The target is a response regulator from Phyllobacteriaceae.

Target sequence: MQGTDGKEHSPRRTEFASAVMGQGLDSALVQIVSSAHINALVVSKIVERCGLKAFATGIDEAMSHYHQRLPGTVILDGGATNRDCDGILDTLLTSAGSRRGRPGILFVANRMLSDDEEAEFGPPDAVVAKPITPESLQPAIRHLVARLAPPAPRA

Starting minibinder sequence: MSERAELFAKLADSFLARLIKKFLKDKNGENTEEKMKDIMKEFDKMEEKAKKLFPDDEELKEYMQNARVQLKVFFKFVLEDVRERRRRRRRRR

Predicted structure:
Amino acid sequence: MQGTDGKEHSPRRTEFASAVMGQGLDSALVQIVSSAHINALVVSKIVERCGLKAFATGIDEAMSHYHQRLPGTVILDGGATNRDCDGILDTLLTSAGSRRGRPGILFVANRMLSDDEEAEFGPPDAVVAKPITPESLQPAIRHLVARLAPPAPRA
Amino acid sequence: MSERAELFAKLADSFLARLIKKFLKDKNGENTEEKMKDIMKEFDKMEEKAKKLFPDDEELKEYMQNARVQLKVFFKFVLEDVRERRRRRRRRR
């Protein structure tokens, strides 16, 4: 009989994200996937203010450009239905089993999610609600990138 | 959102992107606020057309409203940059 109820906060998800982020991918490069150009422009400006390089793609060409540029972080705009990037998200998560691993994933959602909704949302490493502003997005980008940096071998 | 409303949204997005790209090539930022007002007027026309062509499409309405909000955020970035440039010029007296 085993009471493991206190282990629902699996360290595997955190360790997995940290191990994947820095391997074979460009940690200074952010891909922005959005069907709305104005959203991509705003996000690009914010990424650049964080000291990172940004490039934007639409939905259809996103995976082709991902494979060419190998960004360490991908920001996914879910669009009007929050579902524009479902296929892309699935594909990126599958990359976790490859030599290069998968990128850090930040999802831009139509509205603020409750704690329960964020738990159900699951796979993205971070979620930010529209409207996209420096105040909401910059901290999330910095926190995500810092978490996914390779661990220092220090005691 | 219907297939025709989706096409409208894509065309509106492409047109707005062209206006913004042209706007961003303004190296000196002269008449920046006037140019921003012109872009907002073009967006107003698109939003009114969406309401007339697709009056019952709530997803398209929300799409256009969200685009308007993001356009205003983008312009806030631009105004901050313009004010910074004007402050540097004034210090050169």

All structures and binding outcomes here are computed predictions, and none comes from an experiment.

## Trial 1: D13T/L16K

The D13T/L16K variant is predicted to bind far more weakly than the starting design, our initial reference. Both positions lie in binder helix 1. D13 touches target A36 and hydrogen-bonds to target H37, including its backbone, whereas the uncharged threonine keeps only the A36 contact. K16 lies against target I38, which leucine only grazed. Losing the hydrogen bonds and placing a charge beside a hydrophobic residue could both be costly, but the pair does not separate them.

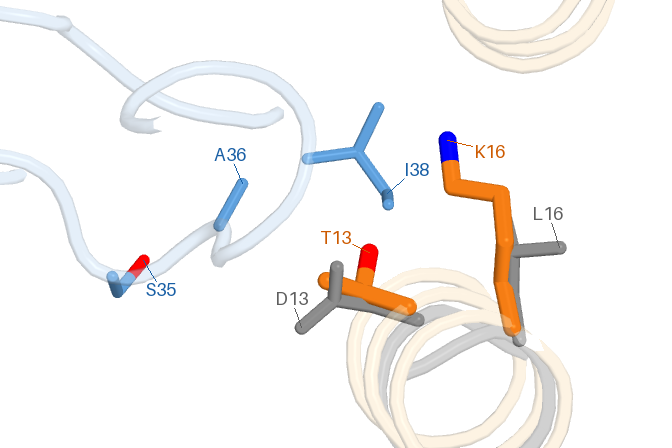
D13T/L16K near target S35, A36 and I38, with the old binder laid onto the new pose, old side chains in gray, new ones in orange and target residues in blue. Here and below, any dashes link polar atoms that lie close in one sampled model; the text counts only contacts that most of the models share.

## Trial 2: Q70F/F74E

Introducing Q70F/F74E, in binder helix 3, sharply lowers predicted binding. Q70 contacts target I38 and I132 and hydrogen-bonds to the I132 backbone. Phenylalanine cannot make that bond and settles against target I38, L41 and V42. E74 trades the old ring's contact with target I38 for a salt bridge to target K45. The pose shifts, and binder D13 loses its hydrogen bonds. A new salt bridge evidently does not guarantee a better interface.

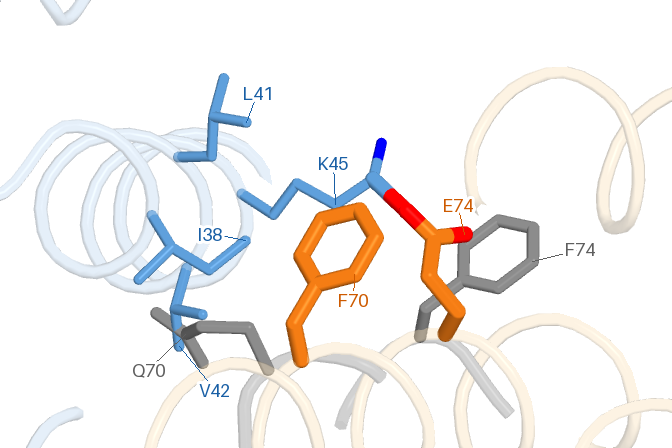
Q70F/F74E near target I38, L41, V42 and K45, with the old binder laid onto the new pose.

## Trial 3: Q70F/F77Q

With Q70F/F77Q, computed binding is greatly reduced. F70 touches target N39, V42, K130 and I132, again without the backbone hydrogen bond. Further along helix 3, F77 had spread across target K45, I46, R49 and P134, while glutamine reaches only P134. A broad ring suits a surface of hydrophobic residues and long aliphatic stems, so either substitution could explain the loss.

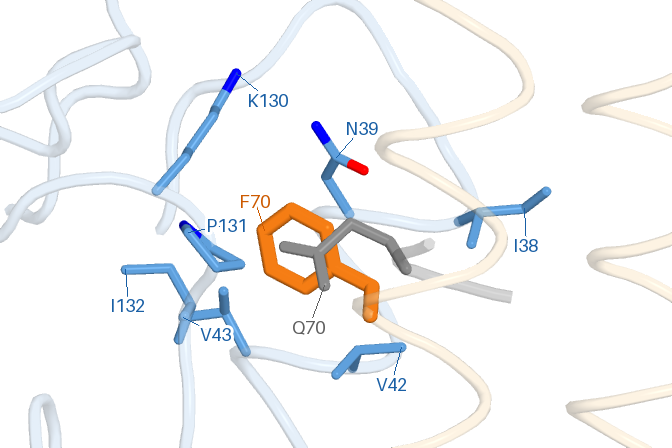
Q70F among target I38, N39, V42, V43, K130, P131 and I132.

## Trial 4: I20M/V73W

I20M/V73W seems to hurt binding in the model. In helix 1, M20 retains isoleucine's contact with target L41 and adds target I38. In helix 3, V73 rested on target V42, but tryptophan lies against target T133 and P134 instead. Binder F74 also loses target I38. The indole may be too bulky for the spot beside V42, although methionine could share the blame.

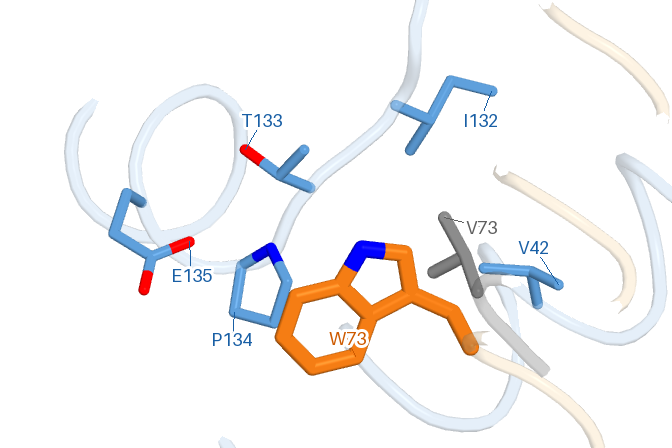
V73W beside target V42, I132, T133, P134 and E135.

## Trial 5: F74M

Modelled with the target, the F74M variant appears to be a weaker binder. Methionine meets target L41 and V42 in place of I38, and binder Q70 and L71 lose I38 too. Hydrophobicity alone seems insufficient here. The rigid ring may help organize the packing around that target isoleucine.

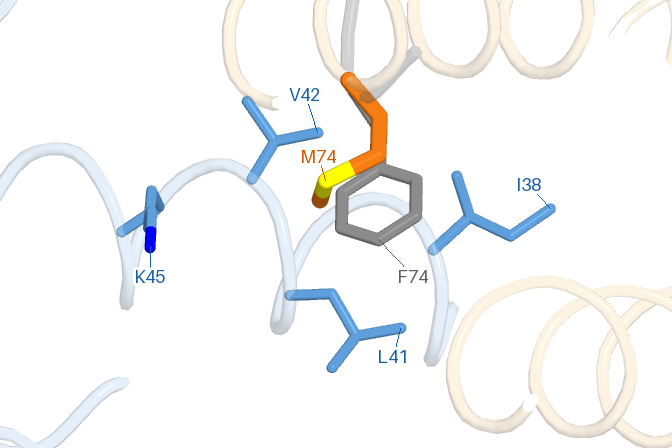
F74M beside target I38, L41, V42 and K45.

## Trial 6: Q70Y

Q70Y is a large step down from the reference in predicted binding. Tyrosine touches target N39 and P131, giving up glutamine's contacts with target I38 and I132, including the backbone hydrogen bond. This substitution stands alone, and it agrees with both Q70F trials. The position probably needs a slender amide that can reach the target's loop backbone.

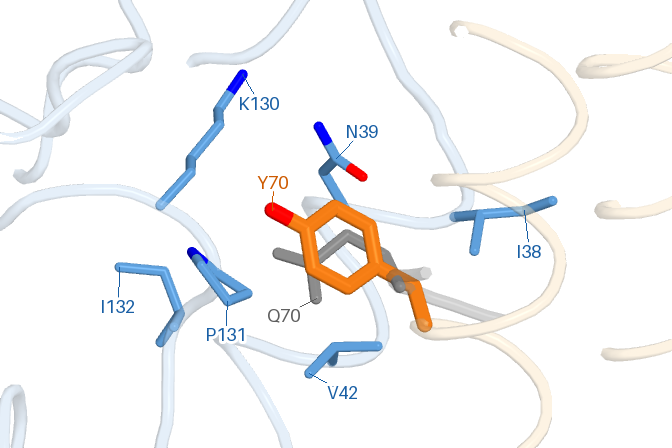
Q70Y among target I38, N39, V42, K130, P131 and I132.

## Trial 7: F74D

Against the reference, the F74D variant is expected to bind much more weakly. Aspartate still touches target I38 and adds V42, but this puts a carboxylate against nonpolar side chains, where shedding water is likely expensive. As in the variant containing F74E, the pose shifts and binder D13 loses its hydrogen bonds to target H37.

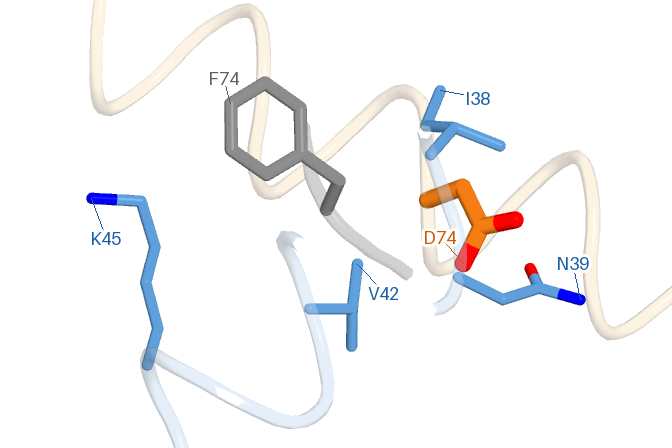
F74D beside target I38, N39, V42 and K45.

## Trial 8: I20A

Introducing I20A lowers computed binding. Isoleucine sat against target L41, which alanine's methyl group hardly reaches. Binder Q70 and F74 also lose target I38. The larger side chain probably helps complete a hydrophobic cluster shared by binder helices 1 and 3.

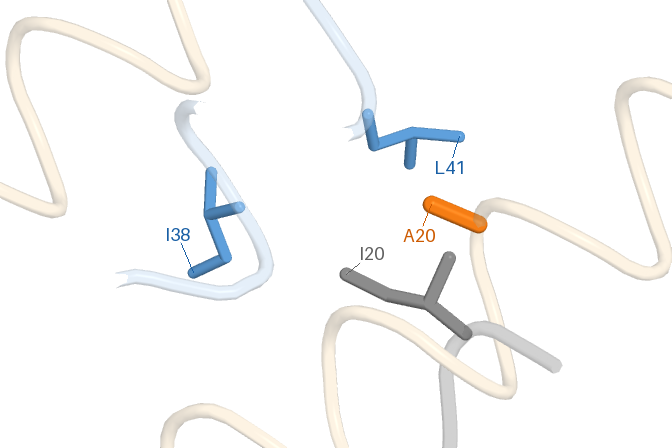
I20A near target I38 and L41.

## Trial 9: V73L

With V73L, predicted binding is enhanced. Leucine keeps valine's contact with target V42 and extends to target P134. Its extra carbon seems to let it span these nonpolar residues, whereas tryptophan reached P134 but left V42. Leucine also generally favors a helix more than valine does. V73L is carried forward as the new reference.

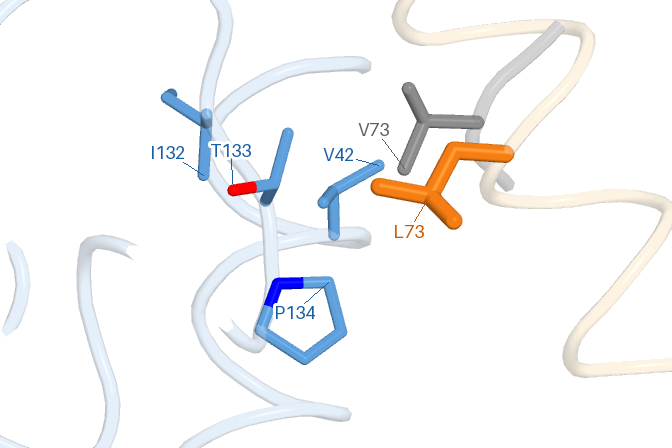
V73L beside target V42, I132, T133 and P134.

## Trial 10: D13G/L73F

D13G/L73F seems to hurt modelled binding badly. Glycine only brushes target H37, without aspartate's hydrogen bonds, and it may loosen helix 1. F73 moves off target V42 to lie against T133 and P134, much as tryptophan did. Either change is a plausible cause.

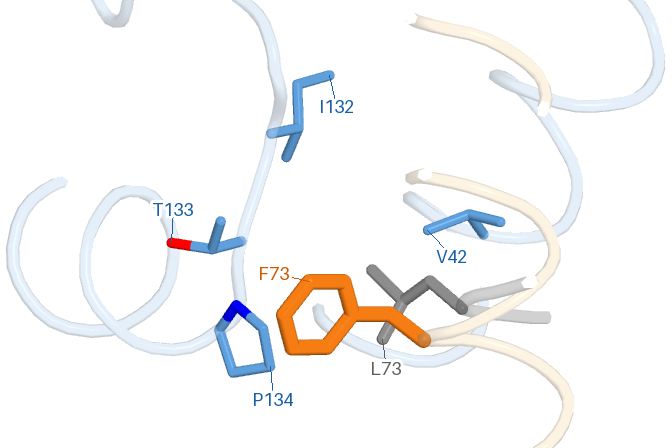
L73F from the D13G/L73F variant, beside target V42, I132, T133 and P134.

## Trial 11: D13T/L73F

In the modelled complex, D13T/L73F looks like a much weaker binder. T13 makes no lasting contact with the target. This time F73 keeps target V42 along with T133 and P134, so leaving V42 cannot be the whole explanation for the losses with phenylalanine. Binder D81 also loses its salt bridge to target R49. Because D13 is again replaced, the ring's own cost remains unknown.

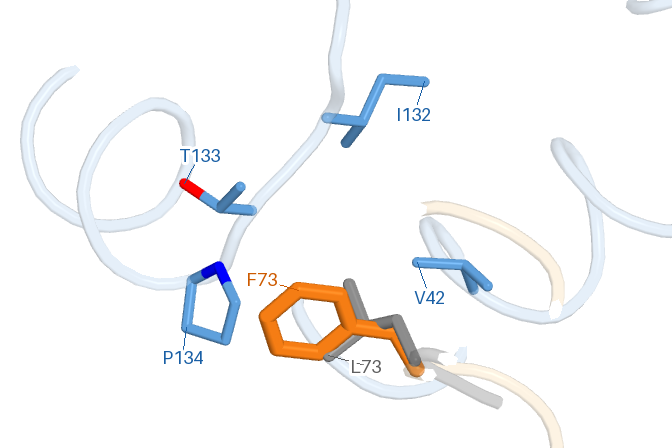
L73F from the D13T/L73F variant, beside target V42, I132, T133 and P134.

## Trial 12: F74I

F74I falls below the reference in predicted binding. In the current reference, F74 reaches target I38, L41 and K45, while isoleucine touches only target V42. Binder Q70 and L71 lose target I38, as they did with F74M. Neither aliphatic replacement seems to reproduce the ring's fit.

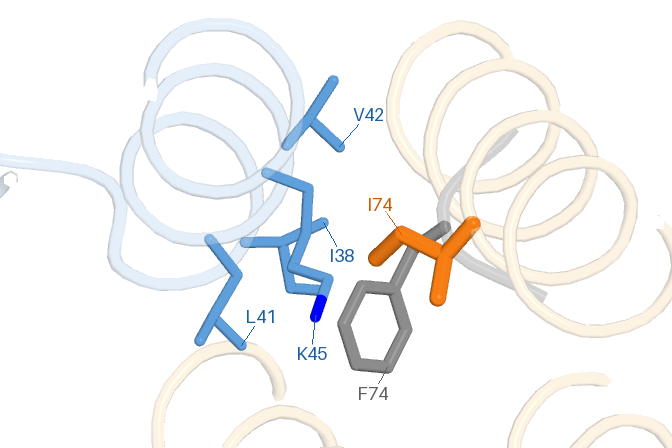
F74I beside target I38, L41, V42 and K45.

## Trial 13: V69Q/D81M

The V69Q/D81M variant and the reference are predicted to bind about equally well. In helix 3, Q69 touches target P131, where valine has no stable contact in this reference. M81 gives up aspartate's salt bridges to target K45 and R49 and merely grazes K45. Those bridges may be worth little, or Q69 may offset their loss. Neither substitution is kept.

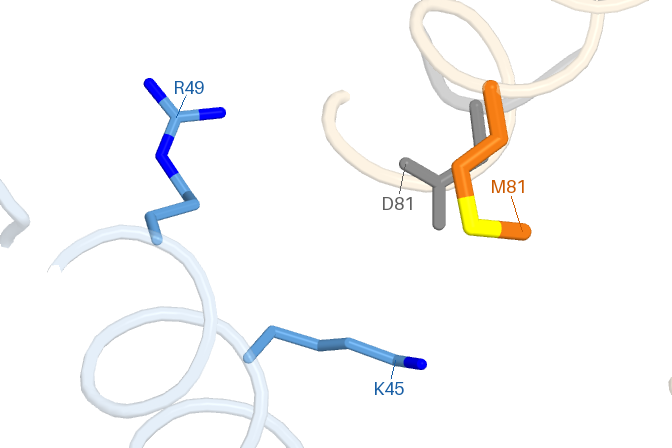
D81M near target K45 and R49.

## Trial 14: L7A/L24E

Introducing L7A/L24E raises predicted binding. Both sites are in helix 1, and neither leucine had a lasting target contact. A7 has none either, but E24 hydrogen-bonds to target H37 and lies against target L41. Glutamate suits this spot, with a carboxylate for the histidine and a carbon stem for the leucine.

Binder I20 and K21 now also touch target H37, while binder D13 lets go of it, so D13's hydrogen bonds are not indispensable. The contacts point to E24, though an indirect effect of A7 is possible. Both substitutions enter the reference.

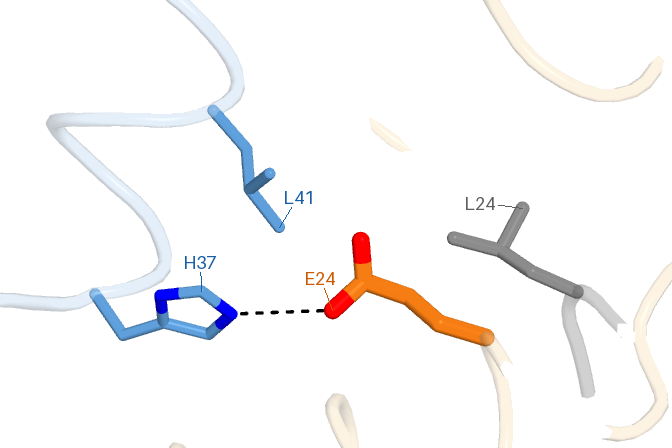
L24E beside target H37 and L41.

## Trial 15: A9D/D81K

With A9D/D81K, computed binding drops steeply. In helix 1, A9 grazed target A80, and D9 only grazes target A36. K81 replaces the salt bridge to target K45 with a close approach of like charges. Binder E6 also ends up near target D84, another like-charge pairing, and binder E24 loses its bond to target H37. Repulsion is a reasonable suspect, especially as neutral M81 was tolerated alongside Q69, but A9D may contribute.

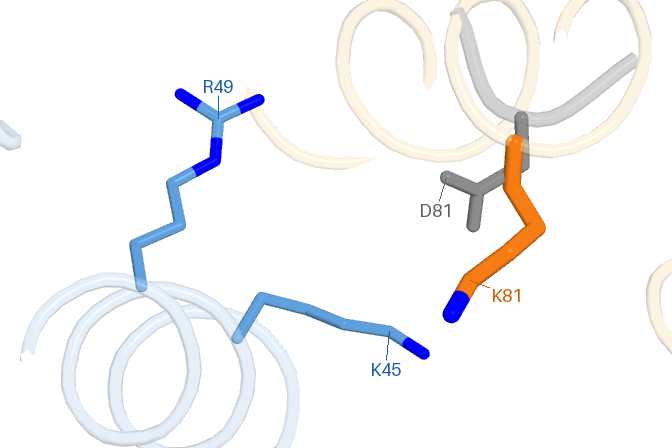
D81K near target K45 and R49.

## Trial 16: E24N

E24N appears to hurt binding in the model. The shorter, neutral asparagine loses glutamate's contacts with target H37 and L41. Binder I20 and K21 also leave H37, and binder D13 resumes its hydrogen bonds there. Since A7 is still present, this comparison isolates position 24 and suggests that glutamate's reach, its charge or both matter.

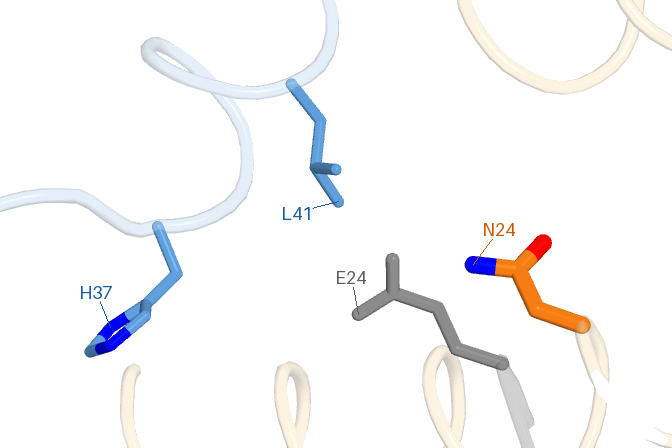
E24N near target H37 and L41.

## The final design

The best design is the reference from trial 14, which carries L7A/L24E/V73L. It is predicted to bind far better than the starting design, and its interface is modelled with confidence.

Final sequence: MSERAEAFAKLADSFLARLIKKFEKDKNGENTEEKMKDIMKEFDKMEEKAKKLFPDDEELKEYMQNARVQLKLFFKFVLEDVRERRRRRRRRR

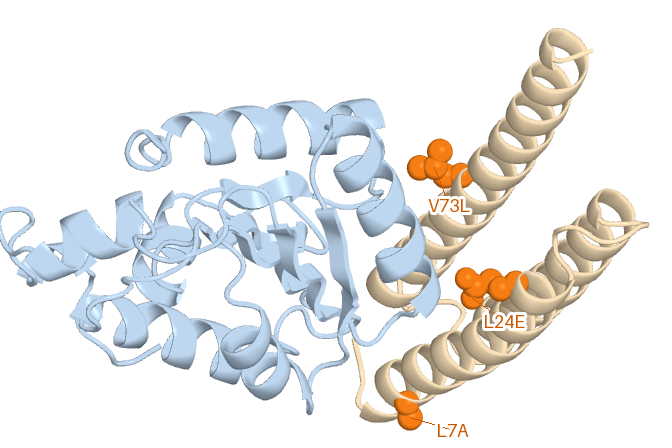
The whole final complex, with the target in pale blue, the binder in pale orange and the side chains that differ from the start as orange spheres.

## What the predictions favor

The predictions favor hydrophobic coverage of target I38, L41, V42 and P134. On the binder, that means a substantial nonpolar side chain such as isoleucine at 20, leucine at 73 and phenylalanine at 74. F77 extends the coverage across target K45, I46 and R49, although it was never changed alone.

Polar residues border this patch. The models prefer binder Q70, which reaches the backbone of target I132, and binder E24, which meets target H37. Binder E80 and D81 complement target R49 and K45, though the charge at 81 may be dispensable. Keeping D13 is prudent, since every variant replacing it fared much worse, always alongside another substitution.

The predictions disfavor aromatic rings at binder position 70, acidic or aliphatic replacements at 74, alanine at 20 and asparagine at 24. On evidence from paired substitutions only, they also argue against bulky rings at 73 and a positive charge at 81.